# Designing a nanobody against a LapB domain protein

A lone tryptophan sits among leucines and valines on the helices of our target, a LapB rubredoxin metal binding domain-containing protein from Candidatus Tectomicrobia. All structures and binding outcomes here come from prediction, not experiment.

Target: MADENLTSPSPLRCPTCGAADQTGDTCRRCRSDLRLLQRLEADRAAELRVLARALVAGQWPEALLAAQYIHTLRQDDMSFRILGVCQLLSGQIETASATYQQHRTEIPPLS

Starting nanobody: QVQLQESGGGLVQPGGSLRLSCAASGTSYNIYLMGWYRQAPGKERELVASIILDFLEYYAESVEGRFTISRDNVKNTLYLQMNSLKPEDTAMYYCRDISRDSWGQGTQVTVSS

The two are predicted to dock like this:
């Protein structure tokens, strides 16, 4: 497969001072080193490509492993939704239900 | 059961554009994994693009940069915007709910001068 067009990057927030919308190696406000955070986000984006390939090939167990890894790297709305879908596709109904409940608790529906 | 109906195919000159639509109806509106496939005469059906939920997009190398998949969750409609069309894009295009293995009937796209 050619380069996947995964163009929806998450905004980076400095873990030291909380300043939003970081794009460089250092925080624009407090100058903290952001290289580890950027590496983790790059790894997360690469694993999204692995996930997409597994899903279109119908390889549910491989997709689930990728979804779990993505969720481990950083939990957000996307990672909860992807994890739940992969659990459902893998036949893990009760696990998917637990993931749904945790998602609603930690990331409330839009208001 | 999910029912899928494609539209928007037709005859277009090389370099032209088309927008395919796939309307999903039935008892399920949580369609997690949707895709567009195509089949040219004498060839096997191949994946063109897919979308997971409403954001994670996957494209075949032959169409990347020219085609864009998108989804309208309110209308339960999947789209394929096809730009810079080439004669080799000529095929029957099918919408698929990959998670349920449900297919539409197809819409013909013909790229010819």
């Amino acid at each position: 497969m050619a380069d996947e067009n995964l163009t929806s990057p998450s905004p980076l927030r400095c873990p030291t001072c909380g300043a939003a919308d970081q794009t460089g190696d250092t925080c624009r406000r407090c100058r903290s080193d952001l290289r580890l955070l950027q590496r983790l986000e790059a790894d997360r984006a690469a694993e999204l490509r692995v996930l997409a390939r597994a899903l279109v090939a119908g390889q549910w167990p491989e997709a689930l492993l990728a979804a779990q890894y993505i969720h481990t790297l950083r939990q957000d709305d996307m990672s909860f939704r992807i994890l739940g879908v992969c659990q459902l596709l893998s036949g893990q109904i009760e696990t998917a239900s637990a993931t749904y409940q945790q998602h609603r608790t930690e990331i409330p529906p839009l208001s | 059961q999910v029912q899928l109906q494609e539209s928007g195919g037709g005859l277009v000159q090389p370099g032209g554009s088309l927008r395919l639509s796939c309307a999903a109806s039935g008892t399920s509106y949580n369609i997690y994994l949707m895709g567009w496939y195509r089949q040219a005469p004498g060839k096997e059906r191949e994946l063109v693009a897919s979308i997971i939920l409403d954001f994670l997009e996957y494209y075949a190398e032959s169409v990347e940069g020219r085609f864009t998949i998108s989804r309208d969750n309110v209308k339960n409609t999947l789209y394929l915007q096809m730009n810079s069309l080439k004669p080799e894009d000529t095929a029957m295009y099918y919408c698929r709910d990959i998670s349920r293995d449900s297919w539409g009937q197809g819409t013909q796209v013909t790229v010819s001068s």

Numbering is sequential along each chain, without an antibody scheme. Changes are always in the binder, and each design builds on the best so far, the working design.

## p.Leu33Phe, p.Tyr59Asn

Q: If p.Leu33Phe and p.Tyr59Asn were the only differences, would predicted binding stay the same?

A: No, it would fall sharply, with no reliable pose. In CDR1, Leu33 rests against target Leu55 and Trp60, where a ring may fit poorly. CDR2's Tyr59 has no stable contact to lose.

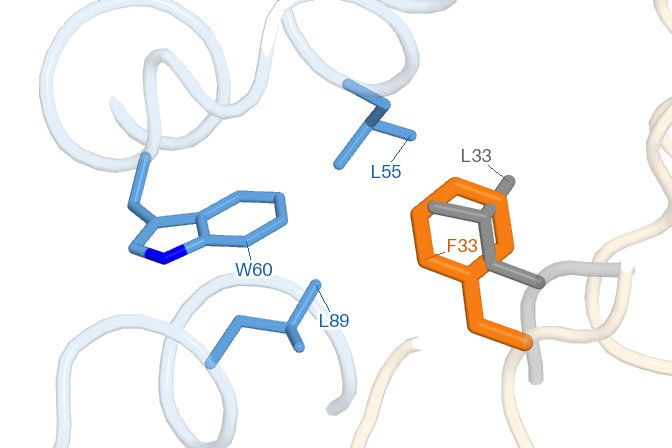
p.Leu33Phe near target Leu55, Trp60 and Leu89, with the old side chain gray, the new one orange and the target's residues blue. In every panel, a dashed line is a polar contact in that particular model; the text goes by what most predictions agree on, which may be fewer bonds.

## p.Asn30Pro, p.Ile52Leu, p.Tyr58Asp

Q: With p.Asn30Pro, p.Ile52Leu and p.Tyr58Asp, is binding predicted to be tighter?

A: Yes, and this becomes the working design. The pose shifts, and CDR2's Leu52 keeps target Leu55 while trading Ala52 for Val85. Asp58 stays against target Ala52, with arginines nearby that may welcome its charge. Pro30 makes no lasting contact, and no single change can claim the gain.

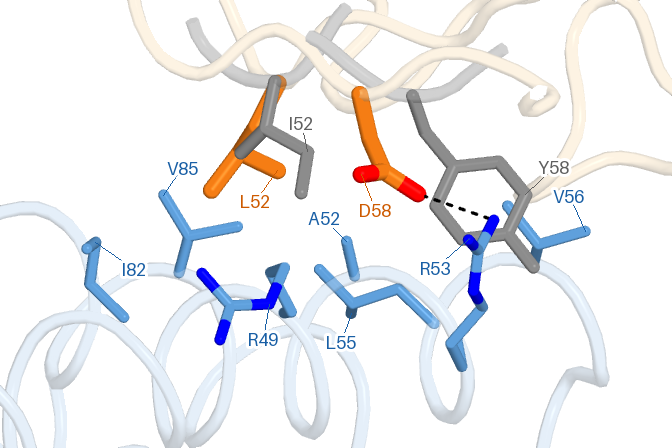
p.Tyr58Asp and p.Ile52Leu near target Arg49, Ala52, Arg53, Leu55 and Val85.

## p.Tyr32Ile, p.Phe55Tyr, p.Ser99Arg

Q: Would p.Tyr32Ile, p.Phe55Tyr and p.Ser99Arg be a step backward?

A: Yes, predicted binding worsens. CDR1's Tyr32 covers target Val85, Leu88 and Leu89, whereas isoleucine only grazes Val85. In CDR2, Tyr55 loses target Met78 and Ile82, and Asp54's salt bridge to target Arg81 breaks. CDR3's position 99 remains marginal.

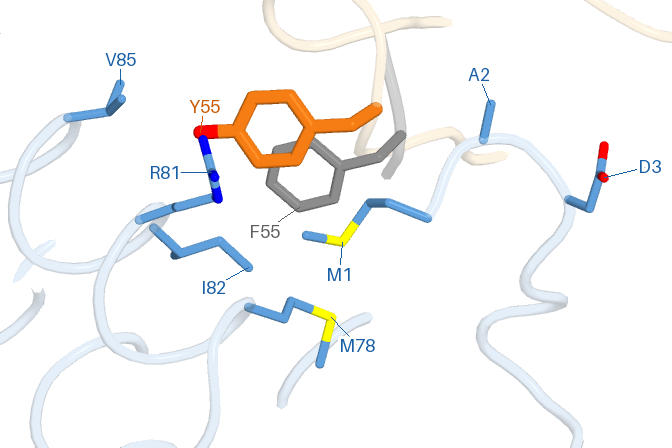
p.Phe55Tyr near target Met78, Arg81 and Ile82.

## p.Leu52Glu, p.Leu53Ile

Q: Should we expect p.Leu52Glu and p.Leu53Ile to leave binding intact?

A: No, the prediction is much worse, and the pose uncertain. Both original leucines touch target Val85. Glu52 probably forces a charge onto this greasy surface, although Ile53 may contribute.

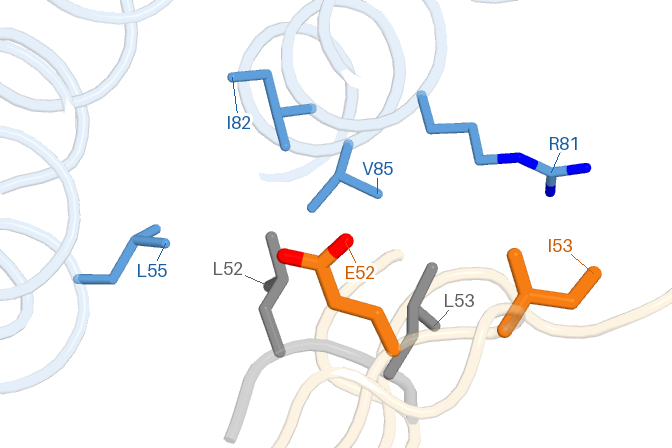
p.Leu52Glu and p.Leu53Ile near target Leu55 and Val85.

## p.Tyr29Ser, p.Ser99Lys

Q: After p.Tyr29Ser and p.Ser99Lys, does predicted binding go down?

A: No, it goes up, and both are kept. Ser99 only brushes target Trp60 and Leu89; lysine's long chain lies against both and hydrogen-bonds to the Leu89 backbone. Binder Leu33 also regains Trp60. Position 29 has no steady contact, so Lys99 is the likelier cause.

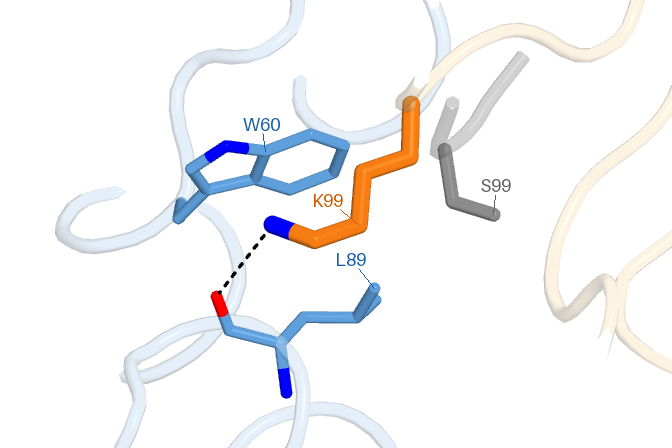
p.Ser99Lys beside target Trp60 and Leu89.

## p.Leu33Glu, p.Phe55His

Q: Do p.Leu33Glu and p.Phe55His bring stronger predicted binding?

A: No, it weakens greatly, leaving no trustworthy pose. Both put polar groups on largely hydrophobic contacts: Leu33's with target Leu55 and Trp60, and Phe55's with target Met78, Arg81 and Ile82.

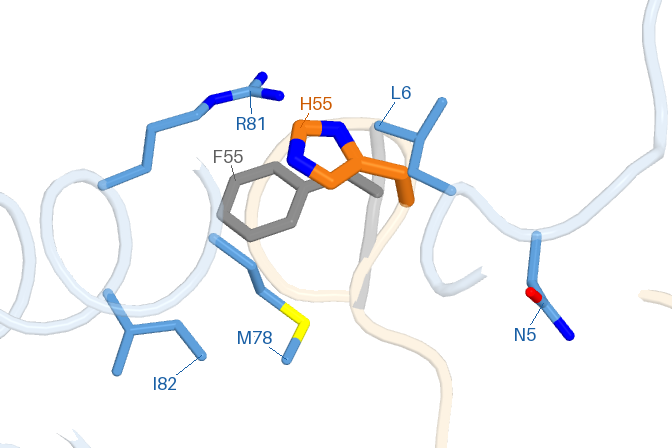
p.Phe55His, overlaid on the earlier pose, near target Met78, Arg81 and Ile82.

## p.Leu52Glu, p.Ile98Leu

Q: If only p.Leu52Glu and p.Ile98Leu differed, would predicted binding hold steady?

A: No, it would drop steeply, with no dependable pose. CDR3's Ile98 touches target Val56, and leucine preserves its chemistry. That again casts suspicion on a charge facing target Leu55 and Val85.

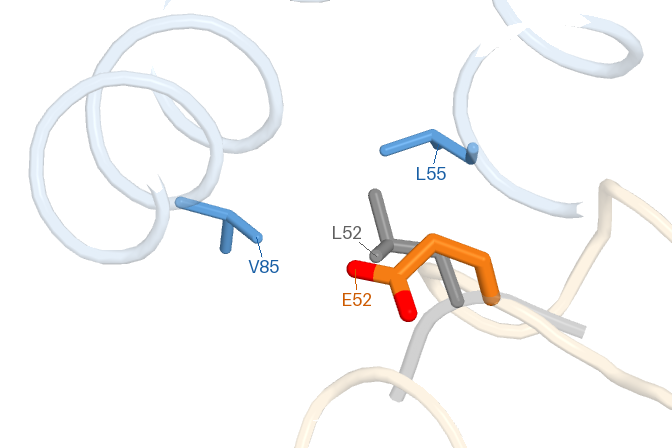
p.Leu52Glu beside target Leu55 and Val85.

## p.Leu33Ser, p.Ser50Asn, p.Phe55Trp

Q: Is the design with p.Leu33Ser, p.Ser50Asn and p.Phe55Trp predicted to bind more tightly?

A: No, far more weakly, and its placement is unclear. Serine removes most of the side chain meeting target Leu55 and Trp60. Asn50 adds bulk near target Val56, as Trp55 does near Met78. Any of these could be responsible.

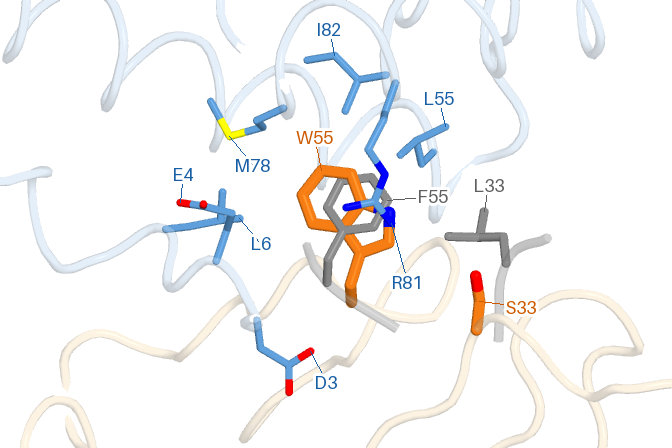
p.Phe55Trp and p.Leu33Ser near target Leu55, Met78, Arg81 and Ile82.

## p.Leu52Ile, p.Asp58Leu

Q: Would p.Leu52Ile and p.Asp58Leu set the binder back?

A: Yes, predicted binding worsens greatly. In the working design, Asp58 forms salt bridges with target Arg49 and Arg53, which leucine cannot. Ile52 also loses target Val85, suggesting that shape matters even between isomers.

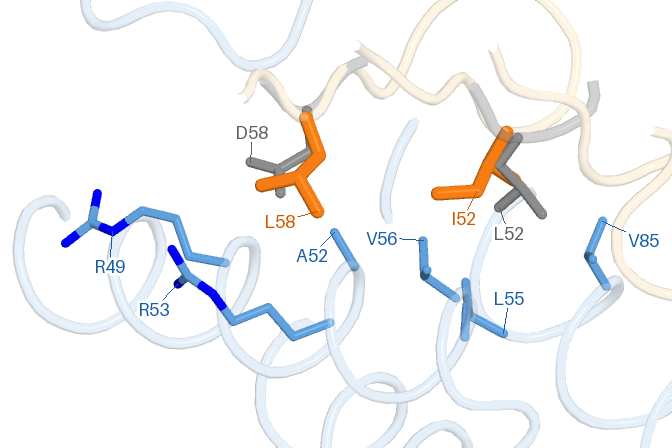
p.Asp58Leu and p.Leu52Ile near target Arg49, Arg53, Leu55 and Val85.

## p.Tyr32Leu, p.Lys99Arg

Q: Should p.Tyr32Leu and p.Lys99Arg preserve predicted binding, or alter it?

A: Alter it, for the worse. Leu32 merely skims target Val85, abandoning Leu88 and Leu89. Arg99 keeps target Leu89 but loses Trp60 and the hydrogen bond. Binder Asp54's salt bridge also disappears.

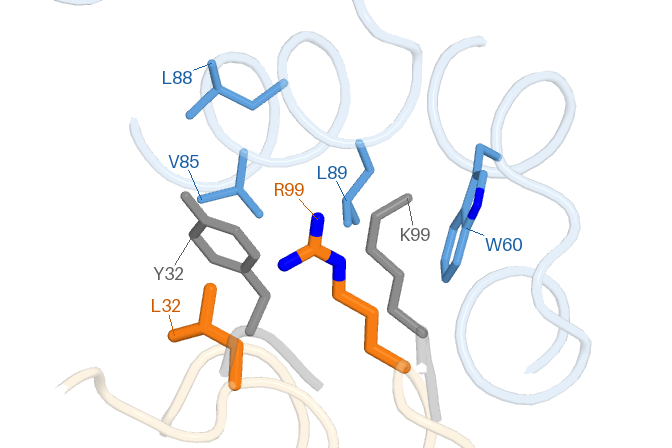
p.Lys99Arg and p.Tyr32Leu near target Trp60, Val85, Leu88 and Leu89.

## p.Pro30Asn, p.Glu57Pro, p.Lys99Arg

Q: After p.Pro30Asn, p.Glu57Pro and p.Lys99Arg, does predicted binding fall?

A: No, it stays about level, so the working design stands. Positions 30 and 57 have little contact to lose. Arg99 holds target Trp60 without the backbone hydrogen bond, which suggests that Leu32 caused the previous loss.

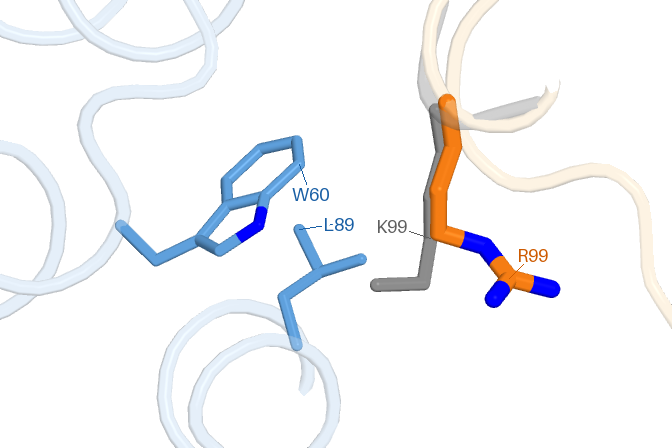
p.Lys99Arg beside target Trp60 and Leu89.

## p.Tyr32Arg, p.Ser50Arg

Q: Do p.Tyr32Arg and p.Ser50Arg strengthen predicted binding?

A: No, it weakens drastically, and no convincing pose emerges. One arginine replaces the ring covering target Val85, Leu88 and Leu89; the other may crowd target Val56. Neither hydrophobic spot is likely to welcome charge.

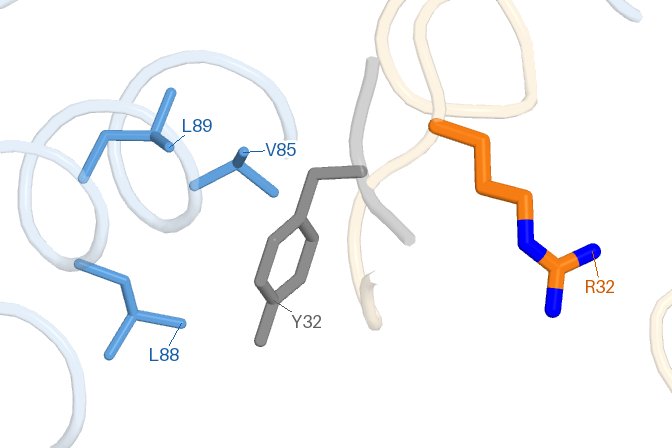
p.Tyr32Arg near target Val85, Leu88 and Leu89.

## p.Leu53Gly, p.Glu57Pro, p.Lys99Arg

Q: With p.Leu53Gly, p.Glu57Pro and p.Lys99Arg, would predicted binding remain the same?

A: Yes, roughly, and none is adopted. Gly53 gives up target Val85, so that contact seems dispensable. Arg99 reaches target Trp60 and Leu89 much as lysine does, and Pro57 only grazes target Leu6.

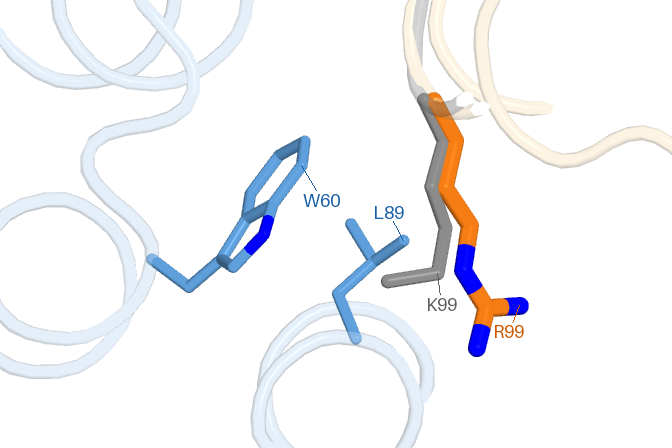
p.Lys99Arg next to target Trp60 and Leu89.

## p.Leu52Gln, p.Asp54Phe

Q: Do p.Leu52Gln and p.Asp54Phe give a tighter predicted complex?

A: No, a much weaker one, without a credible pose. Glutamine is uncharged but still polar against target Leu55 and Val85, and Phe54 cannot form the salt bridge with target Arg81. Their effects cannot be separated.

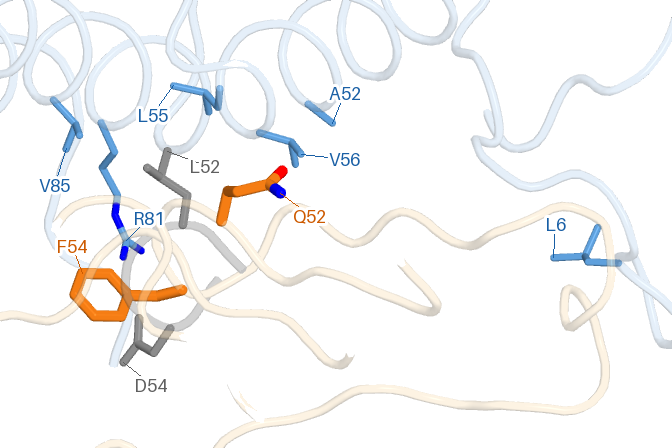
p.Leu52Gln and p.Asp54Phe near target Leu55, Arg81 and Val85.

## p.Leu56Phe, p.Glu57Pro

Q: Would p.Leu56Phe and p.Glu57Pro be a step backward?

A: No, a predicted step forward, and both are kept. CDR2's Leu56 touches target Leu48 and Ile82; phenylalanine spreads along one helix, across Leu48, Leu51, Ala52 and Leu55. Pro57 has no steady contact and appeared in level designs, so the ring probably drives the gain, even as Asp58 loses its bridge to target Arg53.

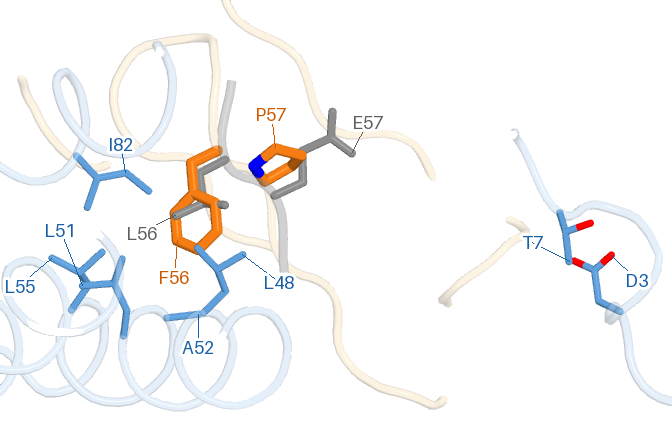
p.Leu56Phe and p.Glu57Pro near target Leu48, Leu51, Ala52 and Leu55.

## p.Phe55Trp, p.Phe56Ile

Q: Should we expect p.Phe55Trp and p.Phe56Ile to leave binding intact?

A: No, the prediction is far worse. Trp55 loses target Ile82, while Ile56 leaves target Leu51, Ala52 and Leu55 for Met78 and Ile82. Binder Tyr32, Leu33 and Leu52 lose contacts too, so hydrophobicity alone seems insufficient.

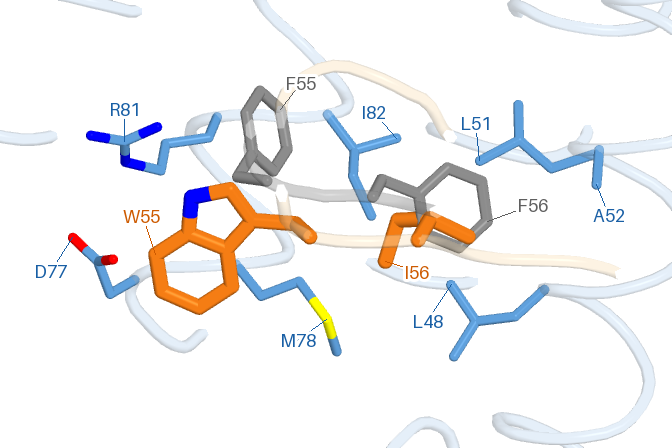
p.Phe56Ile and p.Phe55Trp near target Leu48, Leu51, Met78 and Ile82.

## p.Tyr32Ile, p.Leu33Asn

Q: After p.Tyr32Ile and p.Leu33Asn, does predicted binding go down?

A: Yes, a long way, and the pose moves. Ile32 retains only target Leu89, and polar Asn33 lets go of target Leu55 and Trp60, stripping away most of CDR1's packing.

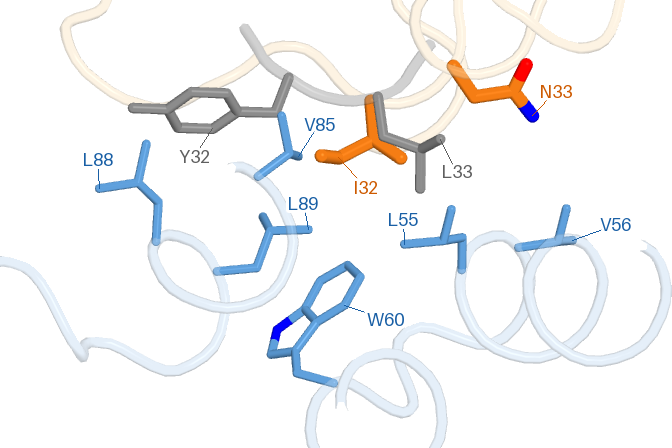
p.Tyr32Ile and p.Leu33Asn near target Leu55, Trp60, Val85 and Leu89.

## p.Ser50Gly, p.Phe56Tyr, p.Ile98Ala

Q: Do p.Ser50Gly, p.Phe56Tyr and p.Ile98Ala bring stronger predicted binding?

A: No, it weakens severely, with the pose unresolved. Tyr56 may bury a hydroxyl among the target's leucines, while Gly50 and Ala98 both trim side chains near target Val56.

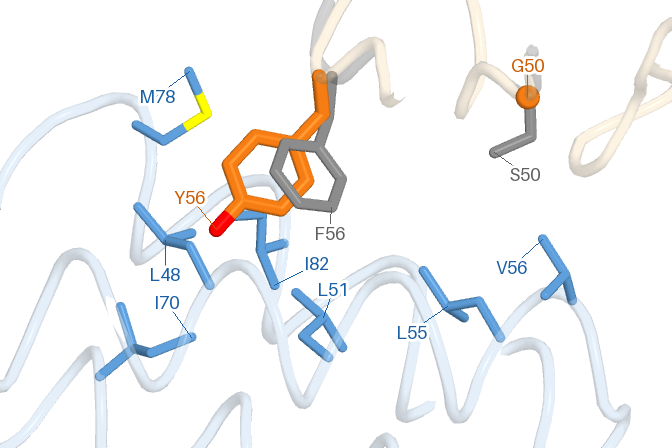
p.Phe56Tyr and p.Ser50Gly, overlaid on the earlier pose, near target Leu48, Leu51, Leu55 and Val56.

## p.Leu33Asn, p.Phe56Trp

Q: If p.Leu33Asn and p.Phe56Trp were the only differences, would predicted binding stay the same?

A: No, it would fall sharply. The binder shifts, and Asn33 only brushes target Leu55, Trp60 and Leu89. Trp56 keeps most of phenylalanine's partners but trades target Leu55 for Leu6. With Asn33 present, the larger ring's own cost is unclear.

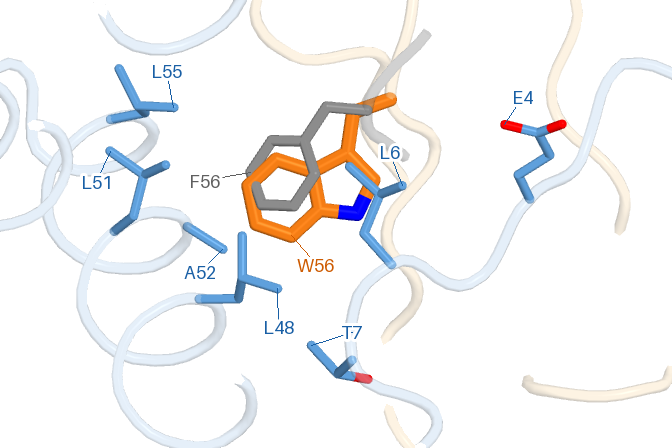
p.Phe56Trp near target Leu6, Leu48, Leu51, Ala52 and Leu55.

## What this target wants

The best design carries p.Tyr29Ser, p.Asn30Pro, p.Ile52Leu, p.Leu56Phe, p.Glu57Pro, p.Tyr58Asp and p.Ser99Lys. Its interface is confidently modelled, and its predicted binding far exceeds the start's.

Final nanobody: QVQLQESGGGLVQPGGSLRLSCAASGTSSPIYLMGWYRQAPGKERELVASILLDFFPDYAESVEGRFTISRDNVKNTLYLQMNSLKPEDTAMYYCRDIKRDSWGQGTQVTVSS

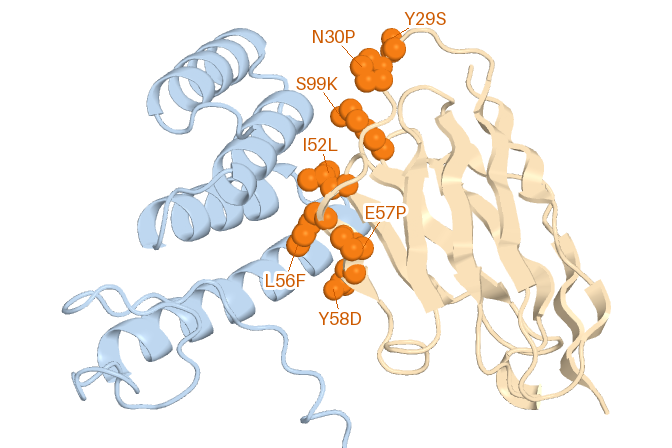
The final complex, with the target pale blue, the binder pale orange and side chains that differ from the start as orange spheres.

The predictions favor well-fitted hydrophobic side chains on the target's helices. Three binder rings carry much of the interface: Tyr32 over target Val85, Leu88 and Leu89; Phe55 over Met78, Arg81 and Ile82; and Phe56 over Leu48, Leu51, Ala52 and Leu55. Binder Leu33 and Leu52 share target Leu55, while Ile98 and framework Leu47 cover target Val56.

Charge is favored at the edges: binder Asp54 against target Arg81, Asp58 near the target's Arg49 and Arg53 (though its final contact is with Ala52), and lysine or arginine at 99 along target Trp60. Binder positions 30, 53 and 57 appear more forgiving.

Since changes always came in groups, individual lessons are inferences. Even so, the predictions argue against polar or charged residues at binder positions 33 and 52, larger side chains at 50, and replacing any of the three rings.